# A nanobody against a winged helix-turn-helix regulator

The target is a winged helix-turn-helix transcriptional regulator from Planctomycetota.

Target sequence: MVKAPDSLLPTERLEEAALVMRVMAHPHRLRICELLLRERISVNEIAEHLGIPSNATSQHLGIMKAYGILGSEREGKTVYYRVISPQPAWVLACIRTHMPAQAGSAPSATGGSSLAPAGAAPPPTGG

Starting nanobody, numbered sequentially along the chain: EVQLVESGGGVVQPGGSLRLSCVASRIDVRFYLMAWYRQTPGNQRDWLATINPFGDIKYADSVKGRFTVSRDNAKNTVYLQMNSLRPEDTALYYCRDQGAGYWGQGTLVTVSS

Backbone model:
């Protein structure tokens, strides 16, 4: 990890980051990004992972899509969402490093499964 | 715009090996769900393998144990090492930024005796 330079970041960069942070500041939205970065799954499958109704799941997905975090793609009658920006991976990597699955673990030594998405990614379909 | 360029395809005999490369521009392969697919004429693209930003790798059963995915962050490149190739592996091979849905143009692999 390269150390940050001494100069301040441009205000425009902070405004962009703050927007992403506001959109991702929900545990369900963080989980959605985690799942979609691991596997290609449907809205119903996401809802099952979250333990909430599909309509509530769709509202989260729509918000993240409106703000450019997610995109969507139709395959047959099913709509799939995907992460189209790098920021969710940055945020989740930071979380995995500094908020490890096992309390008391050193952040860099984390091997826990608490932020783990569902198992192996499903076979992705062509777009 | 994002571009993915596959290379390393060619003609090999059954039992042979090839290493495919996917060089990305305008995205950092570390931060996206990257995948390999293949396509035979008249068929849809079949998923082969995925490498995610967390370092997890998953394979389709048809290639598990024969194909290996790796990533070279310095070269912004994802690799598919294909061993013990069979005639049914003959296909056009694609990499994909699964997160954003971008496809490469493909590299042809022909396995023939």
């Amino acid at each position: 990890m390269v150390k940050a330079p001494d100069s301040l970041l441009p205000t425009e960069r902070l405004e962009e980051a703050a927007l992403v942070m506001r959109v991702m500041a929900h545990p369900h939205r963080l989980r959605i990004c985690e799942l979609l970065l691991r596997e290609r799954i449907s809205v119903n499958e996401i809802a099952e992972h979250l333990g909430i109704p599909s309509n509530a799941t769709s509202q989260h997905l729509g918000i993240m899509k409106a703000y450019g975090i997610l995109g969507s793609e139709r395959e047959g009658k099913t709509v799939y969402y995907r992460v189209i920006s790098p920021q969710p991976a940055w945020v989740l990597a930071c979380i995995r490093t500094h908020m490890p699955a096992q309390a008391g673990s050193a952040p860099s030594a984390t091997g826990g499964s608490s932020l783990a998405p569902a198992g192996a990614a499903p076979p992705p379909t062509g777009g | 715009e994002v571009q993915l360029v596959e290379s390393g395809g060619g003609v090999v005999q059954p039992g042979g090996s090839l290493r495919l490369s996917c060089v990305a521009s305008r995205i950092d392969v570390r931060f996206y769900l990257m995948a390999w697919y293949r396509q035979t004429p008249g068929n849809q693209r079949d998923w082969l393998a995925t490498i995610n930003p967390f370092g997890d790798i998953k394979y389709a059963d048809s290639v598990k144990g024969r194909f290996t995915v790796s990533r070279d962050n310095a070269k912004n490149t994802v690799y598919l090492q294909m061993n013990s190739l069979r005639p049914e592996d003959t296909a056009l091979y694609y990499c994909r930024d699964q997160g954003a849905g971008y496809w490469g143009q493909g590299t042809l692999v022909t396995v023939s005796s």

Every structure and binding outcome here is a computer prediction, with nothing measured at the bench.

## Across the CDR loops

The first variant carries D56Y in the binder's CDR2, and predicted affinity is lower than for the starting design. A small acid gives way to a large, neutral ring, but neither protein settles into a reliable pose, so no contact explains the result. The starting design remains the incumbent, our best so far.

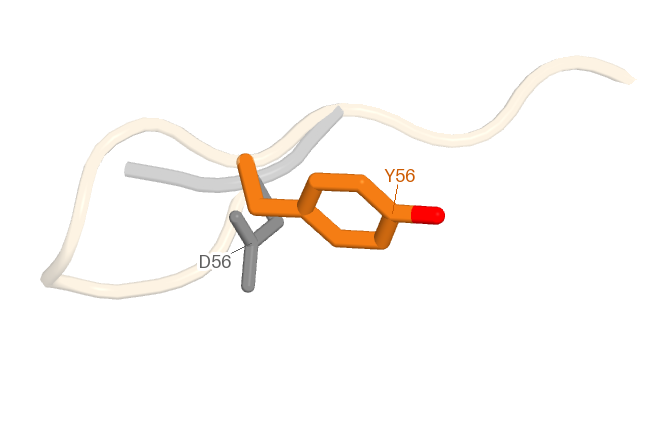
D56Y, with the old binder laid onto the new pose, the old side chain gray and the new one orange; target residues would be blue, but none is near enough to draw. Each close-up shows one of several predicted models, with close polar atoms joined by dashes; the discussion ignores those that don't recur across predictions.

G99H, in CDR3, also gives a poorer predicted binder. Histidine adds bulk and restricts a backbone that glycine leaves flexible. Either could matter, though with the pose still uncertain we cannot tell.

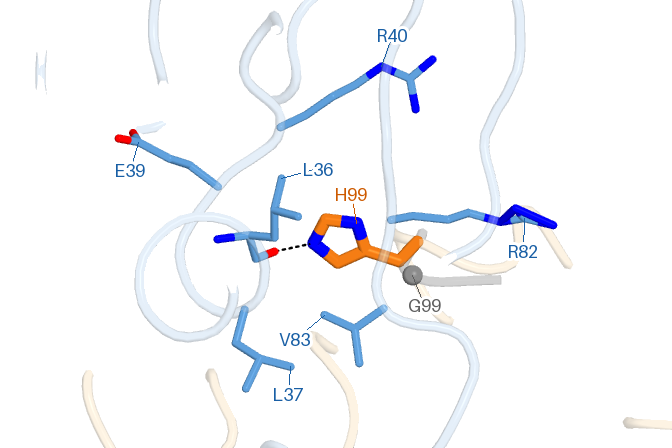
G99H, with target residues including L37, R82 and V83.

Pairing L33F in CDR1 with F54Y in CDR2 makes the modelled interaction weaker. One edit swaps an aliphatic side chain for a ring, and the other adds a hydroxyl to an existing ring. There is again no trustworthy placement, and their effects cannot be separated.

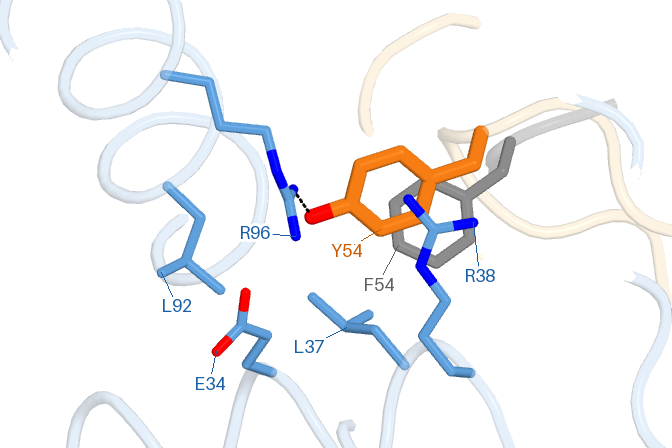
F54Y among target residues E34, L37, R38, L92 and R96.

With Y32W in CDR1 and D56E in CDR2, predicted affinity is far higher. The nanobody now takes a defined pose, with its W32 resting against target I84, S85 and P86, where a loop runs into a helix, and its E56 forming a salt bridge with target R38.

The indole plausibly covers more of that surface than tyrosine can, while glutamate keeps aspartate's charge and reaches a methylene farther. The edits arrive together, so neither gets sole credit. Both carry forward in the new incumbent.

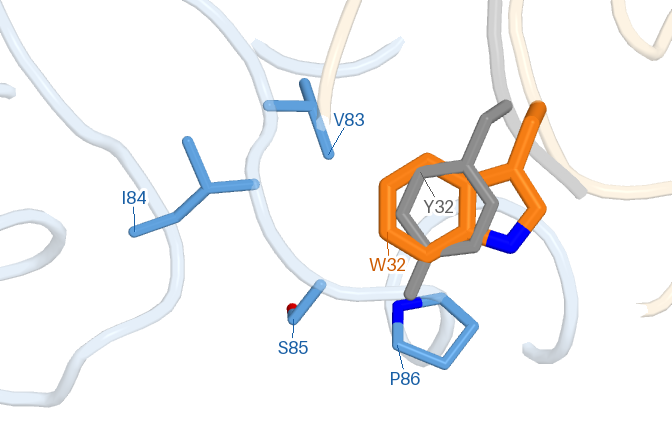
Y32W beside target V83, I84, S85 and P86.

## The helix end at target L37 to E39

K58S, in CDR2, yields a much poorer predicted binder. The incumbent's lysine only grazes target E39, yet with serine the model can no longer place the nanobody reliably. Lost attraction between opposite charges may contribute, but so light a contact hardly accounts for so large a drop.

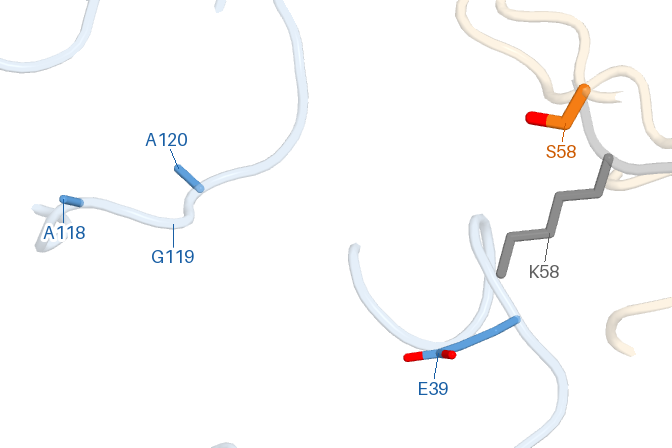
K58S, with target E39, A118, G119 and A120.

L33R, in CDR1, makes the modelled interaction stronger. Leucine merely brushes target L37. With arginine the pose shifts, and the new side chain lies against L37 while hydrogen bonding to the backbone of target L37 and R38.

These residues close a helix, where backbone carbonyls often lack partners and the helix dipole favors a positive charge. A long, cationic hydrogen bond donor probably suits the spot for that reason. R33 joins W32 and E56 in the incumbent.

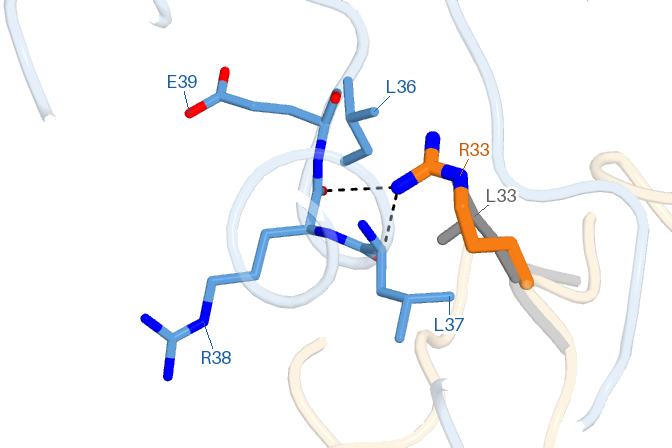
L33R next to target L36, L37, R38 and E39.

## The target's helices and the strand at R82

Combining F31W in CDR1 with G99T in CDR3 sends predicted affinity far lower. Binder W31 keeps phenylalanine's contacts with target A89 and W90 and adds A93, while T99 retains the backbone hydrogen bond to target R82.

Elsewhere, binder R33 gives up its packing against target L37 and its bond to the R38 backbone, picking up the L36 backbone and contact with E39. Added bulk from either edit may disturb the fit at the helix end, and the new contacts evidently do not compensate.

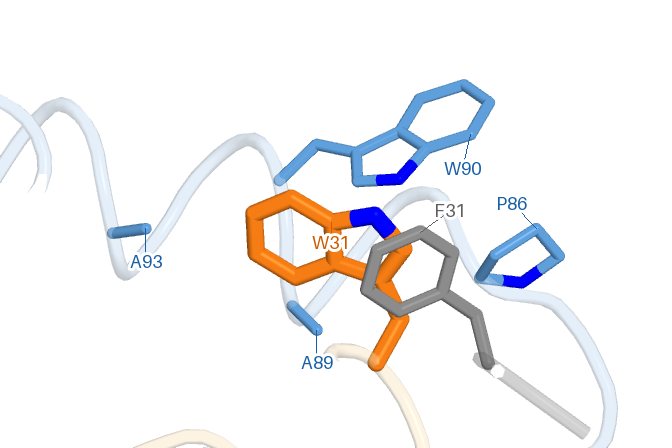
F31W against target P86, A89, W90 and A93.

Reversing the binder's charge with R33D makes the modelled interaction much weaker. Arginine's hold on target L37 and R38 gives way to an uncertain pose. Aspartate is short, cannot donate the same hydrogen bonds and should be repelled by exposed carbonyls, which fits our reading of the helix end.

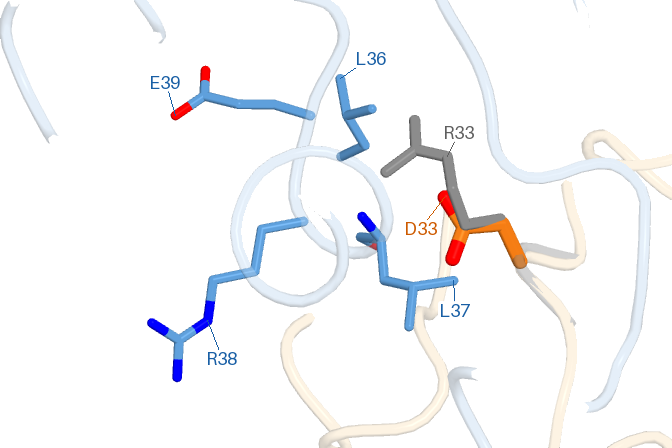
R33D laid onto the earlier design's pose, with target L36 through E39.

The F54M variant, edited in CDR2, is a far poorer predicted binder. Phenylalanine spans two target helices, touching E34, L37 and R38 on one and L92 and R96 on the other. Methionine loses E34 and L92, although binder R33 now meets target E39 and binder N52 meets target R38. Hydrophobicity alone seems insufficient here, and a flat, rigid ring probably fills the site better than a flexible chain.

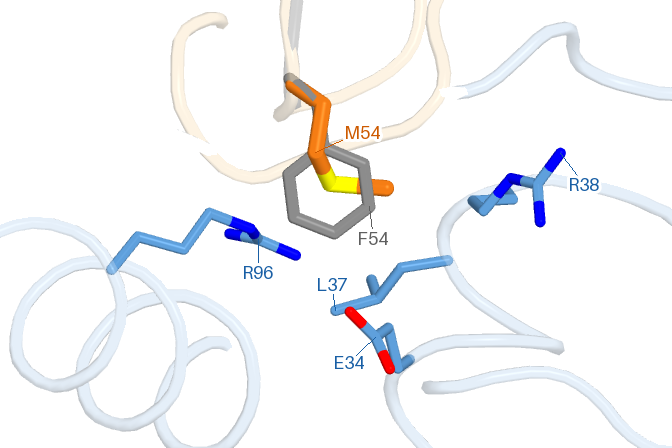
F54M with target E34, L37, R38 and R96, the old binder laid onto the new pose.

With G99D in CDR3, predicted affinity is much lower. The backbone hydrogen bond to target R82 survives, but the acid gains no salt bridge with that arginine. The pose shifts, and binder R33 loses its bonds to the backbone of target L37 and R38. Since this edit stands alone, it suggests that a side chain at 99 can upset contacts made by another loop.

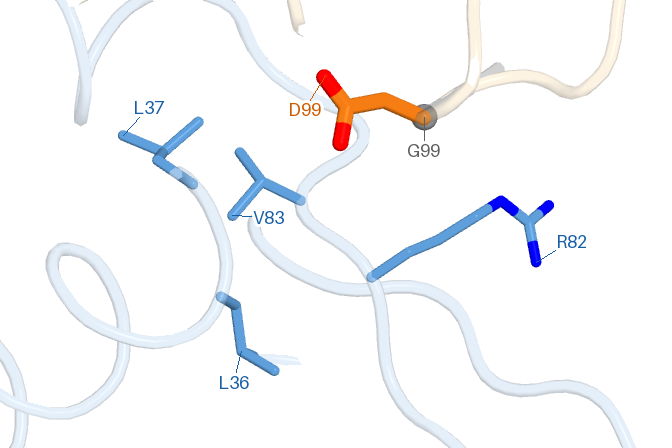
G99D with target L36, L37, R82 and V83, the old binder laid onto the new pose.

P53Y, in CDR2, leaves the modelled interaction far weaker. Locally the tyrosine looks attractive: it keeps proline's packing against target L37 and A89, hydrogen bonds to the backbone of A89 and A93, and makes a main-chain bond with L37.

Its neighbors pay, however. Binder F54 loses target L37, and binder R33 trades its bonds to L37 and R38 for the L36 backbone, while binder N52 gains packing and a hydrogen bond at target R38. Compact, rigid proline may hold CDR2 in the shape that lets F54 and R33 seat together.

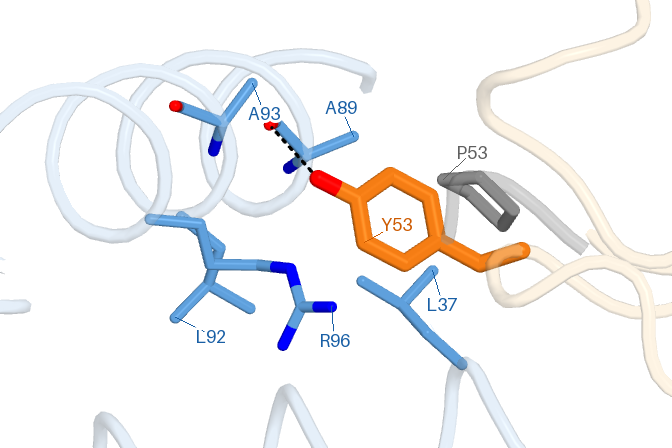
P53Y among target L37, A89, L92, A93 and R96.

## Around target I84 to W90

W32F in CDR1 together with Q98N in CDR3 produces a much poorer predicted binder. The smaller ring still lies on target I84, S85 and P86, and residue 98 still only skims target R82. Binder F31 gains contact with target P86, and binder R33 with target R38, but R33's backbone hydrogen bonds disappear. That loss may be the cost, though we cannot assign it to either edit.

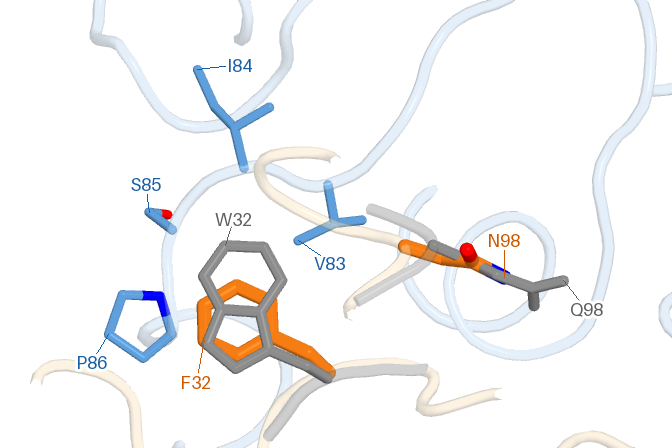
The W32F, Q98N variant with target V83 through P86, the old binder laid onto the new pose.

For F31L in CDR1 plus G99Y in CDR3, predicted affinity is far lower. The incumbent sets F31 against target A89 and W90 and bonds G99 to target R82, whereas this variant has no dependable pose. Losing the ring at 31 and crowding position 99 are both plausible causes.

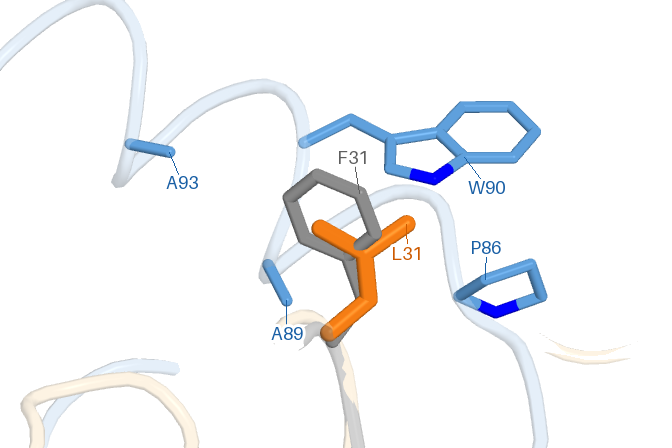
F31L laid onto the earlier design's pose, with target P86, A89, W90 and A93.

When W32N is paired with Q98E, the modelled interaction gets much weaker. Small, polar asparagine makes no lasting contact where tryptophan covered target I84 to P86, and binder E98 only brushes target R82 and P123. The pose moves, and binder R33 again loses its bonds to the helix end. Lost packing at 32 is a likely contributor, though the new charge at 98 may also matter.

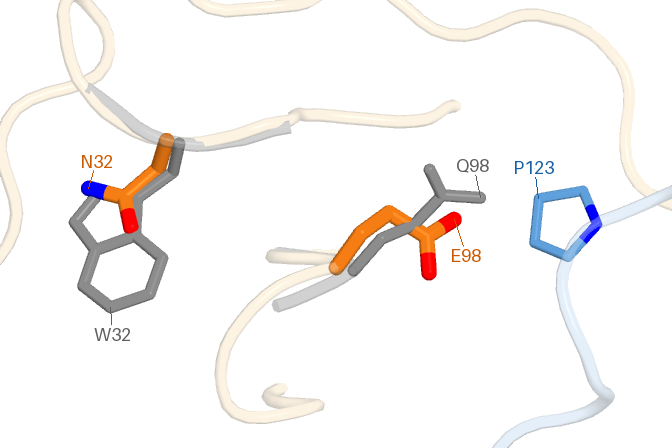
The W32N, Q98E variant with target P123, the old binder laid onto the new pose.

W32L with G99S likewise gives a far poorer predicted binder. In a shifted pose, leucine keeps only a glancing contact with target P86. Serine lacks glycine's backbone bond and just grazes target R82, V83 and I84. Leucine may be too small to replace the indole, but both sites suffer, so the blame cannot be divided.

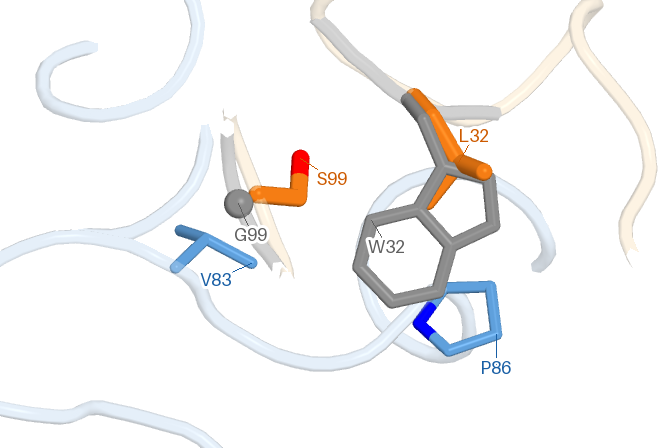
The W32L, G99S variant with target V83 and P86, the old binder laid onto the new pose.

## Between target L37 and L92

F54D, in CDR2, brings predicted affinity far lower. The ring's contacts with target E34, L37, R38, L92 and R96 are replaced by no well-defined pose at all. The arginines might seem to invite an acid, but aspartate probably sacrifices too much nonpolar packing and would put a charge beside the leucines and E34.

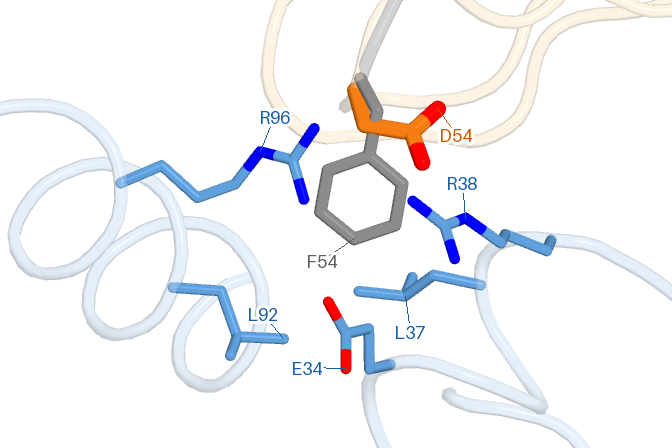
F54D laid onto the earlier design's pose, with target E34, L37, R38, L92 and R96.

## The whole interface

The best design overall carries Y32W, L33R and D56E. It is a far better predicted binder than the start, although confidence in its modelled interface is only moderate.

Final sequence: EVQLVESGGGVVQPGGSLRLSCVASRIDVRFWRMAWYRQTPGNQRDWLATINPFGEIKYADSVKGRFTVSRDNAKNTVYLQMNSLRPEDTALYYCRDQGAGYWGQGTLVTVSS

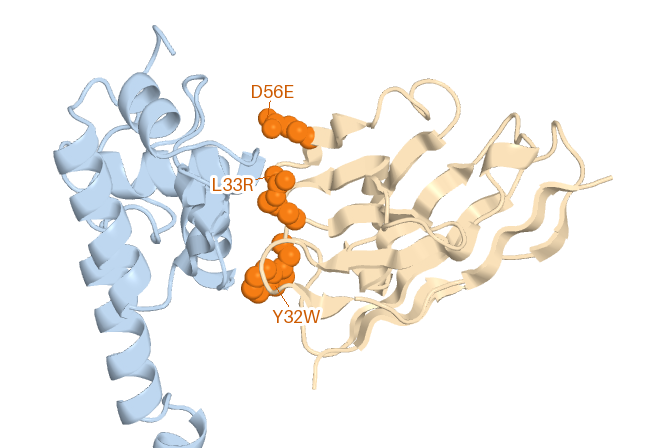
The final complex, with the target pale blue, the binder pale orange and the side chains from Y32W, L33R and D56E as orange spheres.

The predictions favor a binder that combines aromatic packing with polar contacts at the target's helix end. For packing, that means a broad ring like W32 over target I84 to P86, F31 against target A89 and W90, and F54 between the helices bearing target L37 and L92. At the helix end, they favor a long, positive donor at 33 for the backbone of target L37 and R38, glutamate at 56 for the R38 side chain, and lysine at 58, which forms a salt bridge with target E39 in the final model.

They also favor keeping the binder's compact P53 against target L37 and A89, and its G99 beside target R82. The changes to avoid, on this evidence, are shrinking the aromatics, placing acids at 33, 54 or 99, removing the lysine at 58, and adding bulk that wins local contacts while pulling R33 out of position.